The antibody Fv covered a surface of N-acetylmuramoyl-L-alanine amidase made mostly of loops, where small nonpolar side chains and exposed backbone lay among lysines, arginines and histidines. Every structure and binding outcome here was computed, not measured.

Target sequence: MRPIKELIWHCTATPEGREVSVATIRQWHKERGWSDIGYHKVVHLDGTVEDGRPEATVGAHTSGHNTGTIGYVYVGGCDAKMNPKDTRTDAQKKAMLALTRQAIAKYGLKKVSGHNQYAAKACPSFDVRKDPIGNLV

Starting design: VH: QVQLVQSGAEVKKPGSSVKVSCKASGYTFTSYAYEWVRQAPGQGLEWMGIIIPIINKTDYNQRFKGRVTITADESTSTAYMELSSLRSEDTAVYYCARSEPWSGTYLDLWGQGTLVTVSS VL: DIVMTQTPLSLSVTPGQPASISCRSSQSLLDGWGINALHWYLQKPGQSPQLLIYEVSKRFSGVPDRFSGSGSGTDFTLKISRVEAEDVGVYYCMQGLELPPTFGQGTKLEIK

This is the structural model for those sequences.
């Protein structure tokens, strides 16, 4: 089992209210040259959680920070004009909090972060450091 | 006209602070991130930090150890960079620039630069 | 921090001749979407930097087609097929993959 010390949150960078399947994300990542979906879990608009890449396998979600981490993604992150927006539904916020607590307990995580702490990008369209999920450890 | 216009040159004493403004015009301010890059005389380019105004997210080059504060005022379409505890080695031209918030950082529009001179 | 190394640091070129500038990164610049986050800027004398090439090979609006970029991973090249007097200045590569973004040292291009 590979050591996992950090959870990094992402968004799909898709318009508010538009659902995206795990199969669709997997296809997008394969078209980009990855062998599988780069995220380990996907949180849908209704709060349903689906598995992506097995957590025992190193992900492809944050350049330079895939080793020793897991990457979870929520569906959304944009308004209709593709401007960044925190589009998390109440169901997604609840699911993300529960998943974050589960991951902390399962792996003994030392950190929960967002993609934009490591890259000059908007993803996940909110600052995890200012959110309850970023302040559990 | 699409542009970033910065405040004028400043002369400062060591230990003081400077706040440089960067006003955007000709496009939607909140569609972009704003980044600050400085250039000491005869030197290369050094990235200082970023703000993504629409999600109110900032990050800084740790080299500055909390001396830099970047803010934005959406109502005036203006980004600001404040550098505190100035030293003589902070003498430089300070640039603001914008980037797309979804792509890797590339700076497609630059301000004219603001010379800050720190001398006793 | 990702270290960006440019060669040469200075280049003197006869007008009409080609020029080539190398940029190497200390680690791969390939992001999670298969895009190399490598960009090129020109700073003409007395001016702000201006974007030339983004994402390795994409010319920014208004940039002449004599400028081209190539490379992947850690090795990147900017080429000018025929240098003109207006191309004088300092060329910088930059990685936009990780915080903090970092620049190469610059390559000064002069006309001889």
């Amino acid at each position: 089992m590979r050591p996992i010390k950090e959870l990094i949150w992402h968004c799909t960078a898709t318009p508010e209210g538009r659902e995206v399947s795990v199969a669709t994300i997997r296809q997008w990542h394969k078209e980009r040259g990855w062998s599988d979906i780069g995220y380990h879990k996907v949180v849908h608009l209704d709060g349903t959680v689906e598995d992506g890449r097995p957590e025992a396998t190193v992900g492809a979600h944050t350049s330079g920070h895939n080793t020793g981490t897991i990457g979870y993604v929520y569906v959304g992150g944009c308004d209709a004009k593709m401007n960044p927006k925190d589009t998390r539904t109440d169901a997604q916020k609840k699911a993300m909090l529960a998943l974050t607590r589960q991951a902390i307990a399962k792996y003994g995580l030392k950190k929960v972060s967002g993609h934009n702490q490591y890259a000059a990008k908007a993803c996940p369209s909110f600052d995890v450091r200012k959110d309850p999920i970023g302040n559990l450890v | 006209q699409v542009q970033l216009v910065q405040s004028g040159a400043e002369v400062k004493k060591p230990g003081s602070s400077v706040k440089v403004s960067c006003k955007a015009s000709g496009y939607t301010f909140t569609s972009y991130a704003y980044e600050w890059v400085r250039q000491a005389p005869g030197q290369g380019l050094e990235w200082m930090g970023i703000i993504i105004p629409i999600i109110n997210k900032t990050d800084y080059n740790q080299r500055f150890k909390g001396r830099v504060t970047i803010t934005a005022d959406e109502s005036t379409s203006t980004a600001y960079m404040e550098l505190s505890s100035l030293r003589s080695e902070d003498t430089a031209v300070y640039y603001c620039a914008r980037s797309e918030p979804w792509s890797g950082t590339y700076l497609d529009l630059w301000g004219q630069g603001t010379l800050v001179t720190v001398s006793s | 921090d990702i270290v960006m190394t440019q060669t040469p640091l200075s280049l003197s070129v006869t007008p009409g001749q080609p020029a080539s500038i190398s940029c190497r990164s200390s680690q791969s610049l390939l992001d999670g979407w298969g895009i190399n986050a490598l960009h090129w800027y020109l700073q003409k004398p007395g001016q702000s930097p201006q974007l030339l090439i983004y994402e390795v090979s994409k010319r920014f609006s208004g940039v002449p087609d004599r400028f081209s970029g190539s490379g992947s991973g850690t090795d990147f090249t900017l080429k000018i097929s025929r240098v003109e007097a207006e191309d004088v200045g300092v060329y910088y590569c930059m990685q936009g993959l990780e915080l903090p973004p970092t620049f190469g040292q610059g390559t000064k291009l002069e006309i001889k």

Residues are numbered sequentially along each chain. Each variant was built on and compared with the template, the best design up to that point.

Mutating heavy-chain tryptophan 102 to leucine left predicted binding about the same. The CDR-H3 tryptophan had filled a target pocket including Cys11, Ala13, Cys78 and Pro84, and hydrogen-bonded to the Met82 backbone. Leucine reached only Cys78, Met82 and Pro84, suggesting that partial filling sufficed. The starting design remained the template.

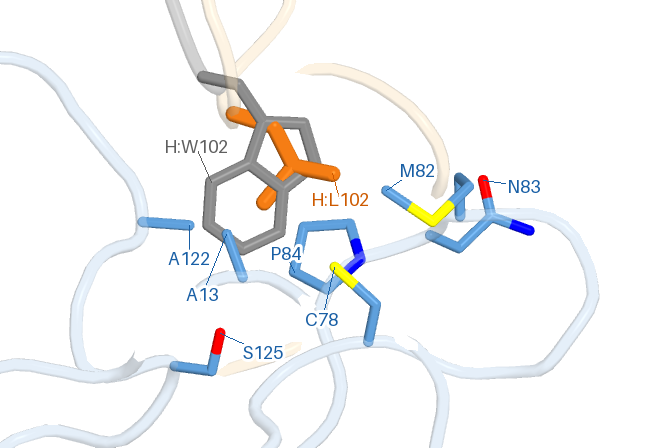
Heavy-chain tryptophan 102 (gray) to leucine (orange), with target residues including Cys78, Met82 and Pro84 in blue. Dashes in these pictures mark polar contacts in a single prediction; only those that persist from model to model count as bonds in the text.

With heavy-chain lysine 57 changed to valine, the design was predicted to bind far more tightly and became the template. The CDR-H2 lysine had hydrogen-bonded to the backbone of target Asn116 but held its positive charge near target Arg129. Valine rested against target Asn116 and Asp127. Relief of the repulsion probably outweighed the polar contacts lost here and elsewhere.

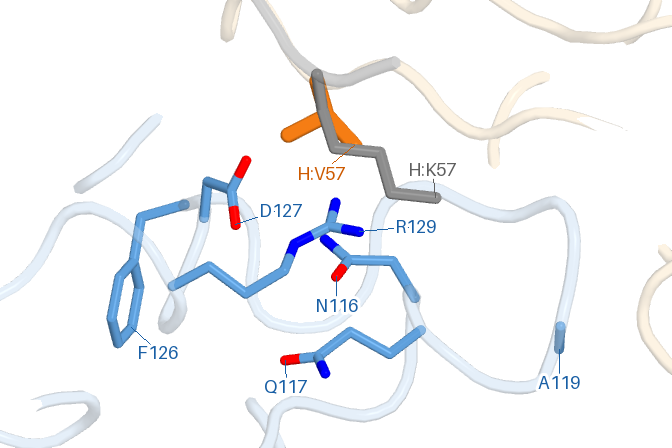
Heavy-chain lysine 57 to valine, beside target Asn116, Asp127 and Arg129.

Heavy-chain proline 101 to glutamate gave a variant predicted to bind more weakly. Glutamate kept proline's contact with target Pro84 and its backbone hydrogen bond to target Ala122, but heavy-chain Ser31 and Thr105 lost hydrogen bonds to the target. Proline, which was retained, may have helped hold CDR-H3 in shape.

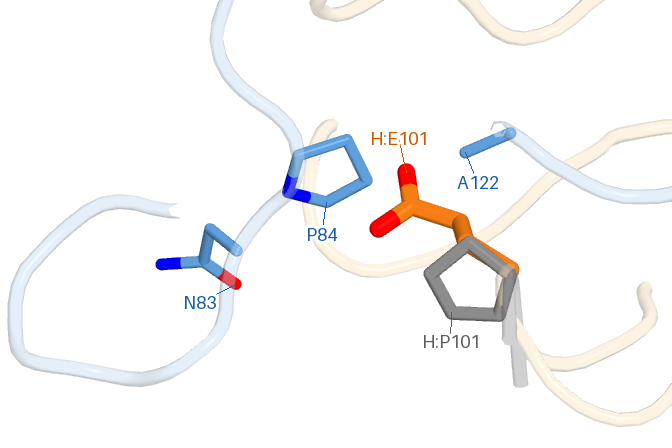
Heavy-chain proline 101 to glutamate, near target Asn83, Pro84 and Ala122.

A variant combining heavy-chain threonine 105 to valine with light-chain aspartate 31 to serine was predicted to bind far more weakly and was dropped. Valine touched target Ala120 but lacked the hydroxyl to bond to its backbone. Light-chain position 31 exchanged a glancing contact with target Trp34 for one with Ser63, and light-chain Trp33 lost its contact with target Arg32. Neither mutation was tested alone.

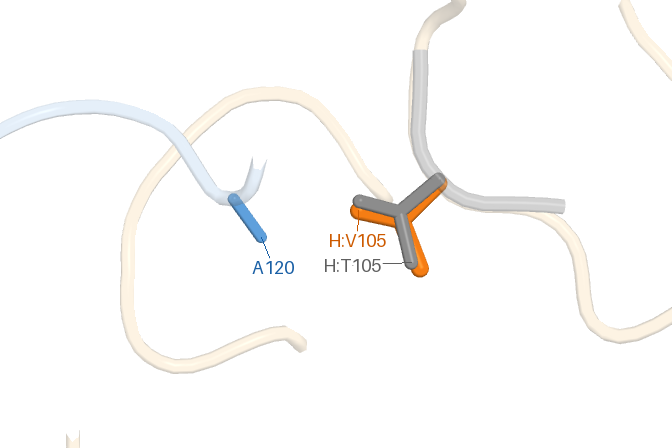
Heavy-chain threonine 105 to valine, next to target Ala120.

Changing heavy-chain proline 101 to methionine and tryptophan 102 to glutamine produced a design predicted to bind more weakly, so the template stood. Methionine preserved proline's contacts, whereas glutamine only skimmed the pocket that tryptophan had filled. Heavy-chain Thr105 again lost its hydrogen bond to target Ala120.

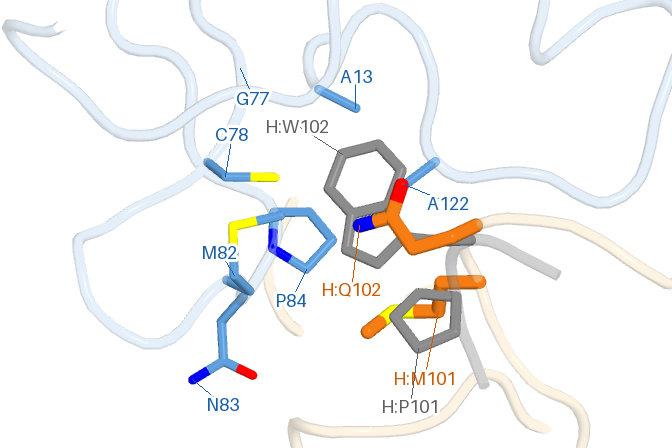
Heavy-chain proline 101 to methionine and tryptophan 102 to glutamine, among target Cys78, Met82, Pro84 and Ala122.

On its own, heavy-chain tryptophan 102 to glutamine was predicted to bind about as tightly as the template, and was not adopted. Glutamine gave up the ring's nonpolar contacts but kept the hydrogen bond to target Met82. This pointed to the proline replacement as the likelier cause of the preceding loss.

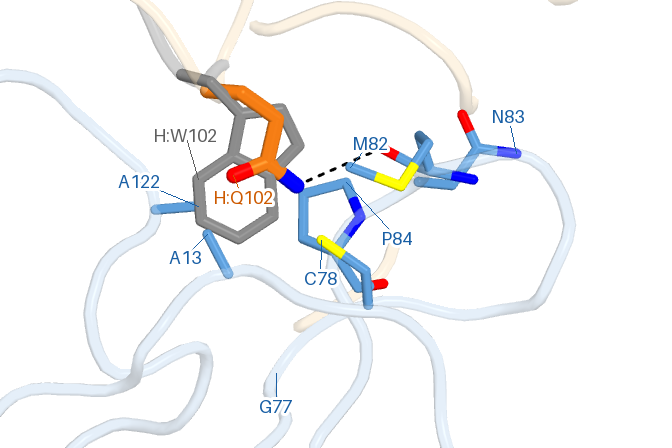
Heavy-chain tryptophan 102 to glutamine, with target Ala13, Cys78, Met82 and Pro84.

When heavy-chain valine 57 to aspartate was paired with light-chain glutamate 98 to phenylalanine, the variant was predicted to bind far more weakly and was discarded. Valine had lain against target Asn116 and Asp127, and glutamate had hydrogen-bonded to the backbone of target Gly64. The variant could not be placed reliably on the target, so repulsion between the new aspartate and Asp127 was only a conjecture.

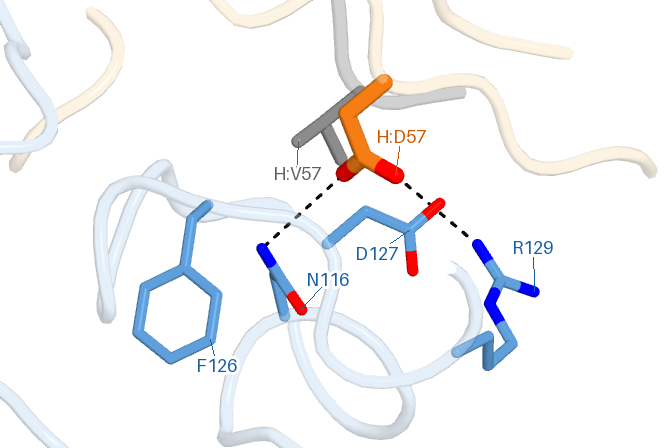
Heavy-chain valine 57 to aspartate, shown with target Asn116, Asp127 and Arg129.

Light-chain aspartate 31 to threonine, together with light-chain proline 101 to serine, yielded a variant predicted to bind more weakly. Position 31 went from grazing target Trp34 to grazing Ser63, and position 101 lost a faint contact with target Ala120. These small changes did not explain the result, and neither mutation was kept.

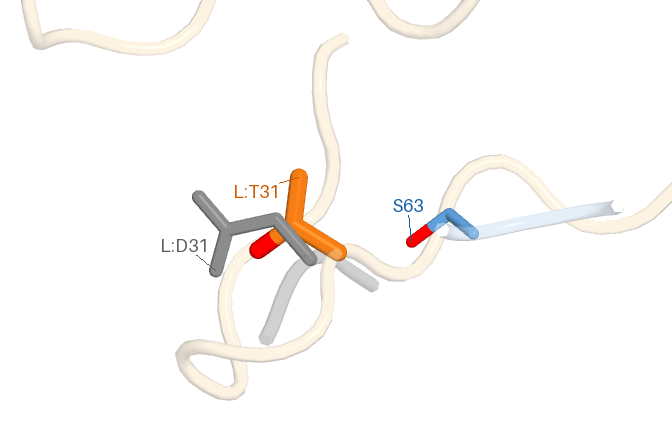
Light-chain aspartate 31 to threonine, near target Ser63.

The variant carrying heavy-chain isoleucine 52 to phenylalanine and light-chain tryptophan 33 to aspartate was predicted to bind more tightly and became the template. Phenylalanine lay against target Lys121 and Ala122, as isoleucine had. In CDR-L1, aspartate formed a salt bridge with target Arg32, where tryptophan had simply leaned on it. Either the charge pairing or the larger side chain at heavy-chain 52 could have supplied the gain, which came despite loss of the heavy-chain Thr105 hydrogen bond.

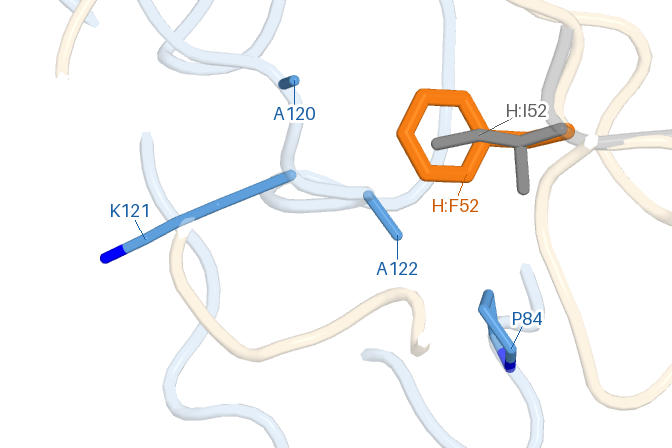
Heavy-chain isoleucine 52 to phenylalanine, beside target Lys121 and Ala122.

With heavy-chain valine 57 to arginine and light-chain isoleucine 35 to glycine, the design was predicted to bind far more weakly and was set aside. Arginine gained a hydrogen bond to target Asn116 and a salt bridge to Asp127, yet returned positive charge to the vicinity of target Arg129. That repulsion plausibly dominated. Light-chain position 35 had no consistent target contact before or after, though glycine may have loosened its loop.

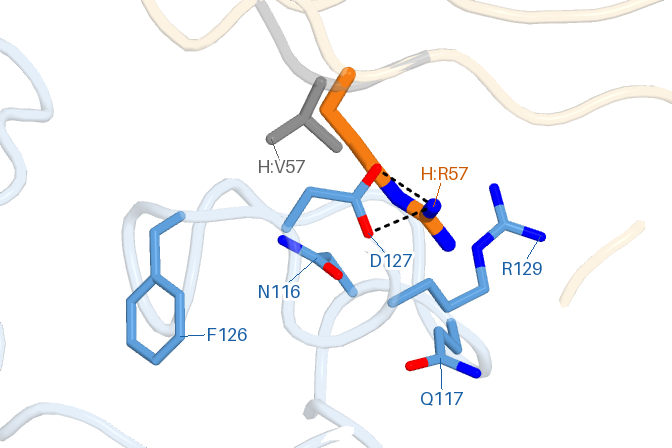
Heavy-chain valine 57 to arginine, among target Asn116, Gln117, Asp127 and Arg129.

Mutating heavy-chain tryptophan 102 to tyrosine gave a design predicted to bind more weakly, so tryptophan stayed. Tyrosine touched the same pocket residues and replaced the hydrogen bond to target Met82 with bonds to the target's Gly77 backbone and Ser125. The contacts did not reveal why it fared worse when leucine and glutamine had been tolerated.

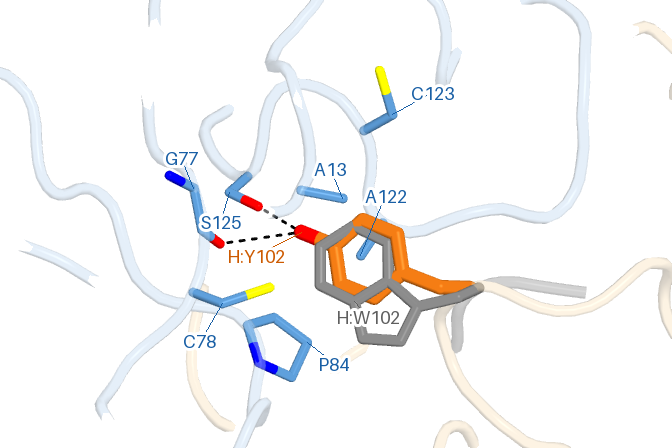
Heavy-chain tryptophan 102 to tyrosine, with target Gly77, Cys78, Pro84 and Ser125.

Heavy-chain serine 103 to glycine plus light-chain glycine 32 to alanine made no appreciable difference to predicted binding, and the template was unchanged. Heavy-chain position 103 remained marginal to the interface. Alanine kept glycine's backbone hydrogen bond to target Trp34, added one to Ser63 and touched His61, without net benefit to the pair.

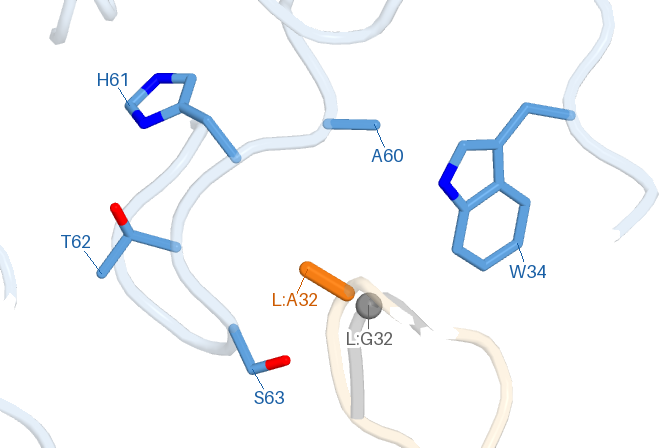
Light-chain glycine 32 to alanine, near target Trp34, His61 and Ser63.

A variant with heavy-chain serine 31 to threonine and light-chain glycine 32 to glutamate was predicted to bind more tightly and became the template. Glutamate kept the backbone bond to target Trp34 and settled against the target's His61 and His115, hydrogen-bonding to His115 and the Ser63 backbone. Both it and light-chain Asp33 formed salt bridges with target Lys121. Threonine lost serine's hydrogen bond to target Asn83, so glutamate was the likelier contributor, although it was not tested alone.

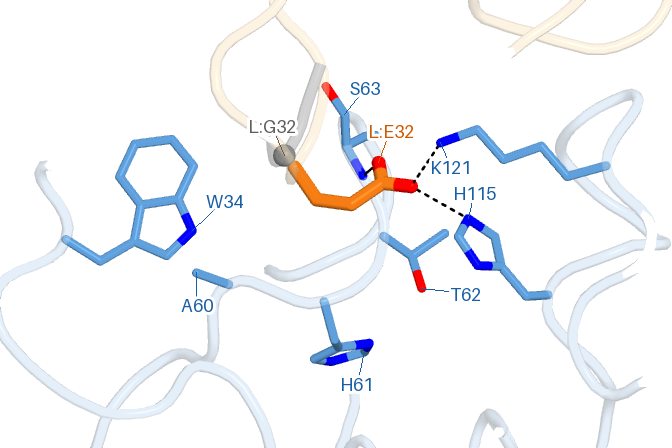
Light-chain glycine 32 to glutamate, among target His61, Ser63, His115 and Lys121.

Pairing heavy-chain threonine 105 to isoleucine with light-chain leucine 97 to tryptophan gave a variant predicted to bind more weakly, and the template stood. Isoleucine touched target Ala120 as threonine had. In CDR-L3, tryptophan pressed against target Ser63 and Gly64, where leucine had only brushed the surface, and light-chain Leu30 lost its backbone hydrogen bond to Ser63. Crowding there or removal of the threonine hydroxyl could have been responsible.

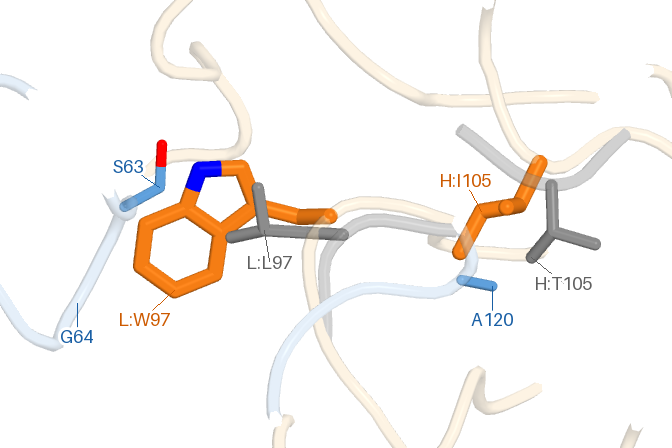
Light-chain leucine 97 to tryptophan and heavy-chain threonine 105 to isoleucine, with target Ser63, Gly64 and Ala120.

After mutation of light-chain glutamate 32 to glycine and aspartate 33 to glycine, the design was predicted to bind more weakly and was not kept. Position 32 still made backbone hydrogen bonds to target Trp34 and Ser63, but the pair's histidine contacts and salt bridges to target Arg32 and Lys121 vanished. This supported a role for the acidic side chains, though adjacent glycines could also have made the loop too flexible.

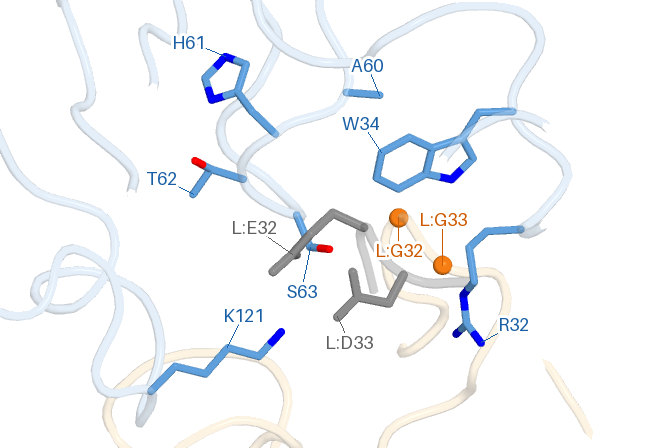
Light-chain glutamate 32 to glycine and aspartate 33 to glycine, near target Arg32, Trp34, His61 and Lys121.

The best design overall, predicted to bind far more tightly than the start, combined heavy-chain serine 31 to threonine, isoleucine 52 to phenylalanine and lysine 57 to valine with light-chain glycine 32 to glutamate and tryptophan 33 to aspartate.

Final design: VH: QVQLVQSGAEVKKPGSSVKVSCKASGYTFTTYAYEWVRQAPGQGLEWMGIIFPIINVTDYNQRFKGRVTITADESTSTAYMELSSLRSEDTAVYYCARSEPWSGTYLDLWGQGTLVTVSS VL: DIVMTQTPLSLSVTPGQPASISCRSSQSLLDEDGINALHWYLQKPGQSPQLLIYEVSKRFSGVPDRFSGSGSGTDFTLKISRVEAEDVGVYYCMQGLELPPTFGQGTKLEIK

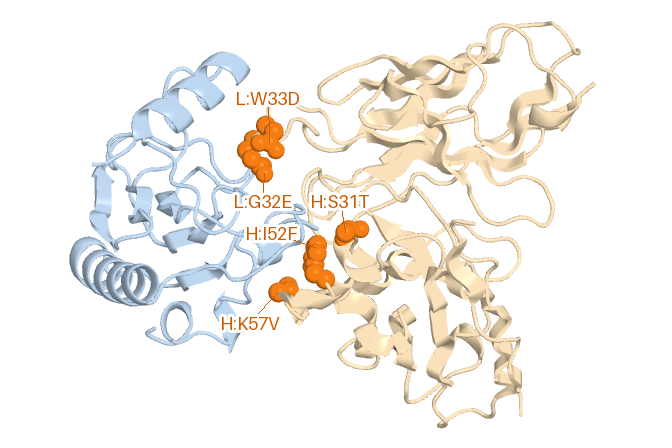
The final complex, with the target pale blue, the binder pale orange and side chains that differ from the start as orange spheres.

The predictions favored a small, uncharged side chain at heavy-chain 57, leaving target Arg129 to pair with heavy-chain Asp59, and acidic residues at light-chain 31 to 33, facing target Arg32, His115 and Lys121. Nonpolar side chains at heavy-chain 50, 52 and 55 and light-chain 99 covered the target loop around Ala120 and Ala122. Heavy-chain 101 did best as proline, while heavy-chain 102 accepted tryptophan, leucine or glutamine. The predictions argued against tyrosine there and against charge at heavy-chain 57, most clearly positive charge. On the weaker evidence of paired mutations, they also disfavored replacing heavy-chain Thr105 with a nonpolar residue or placing bulky aromatics at light-chain 97 or 98.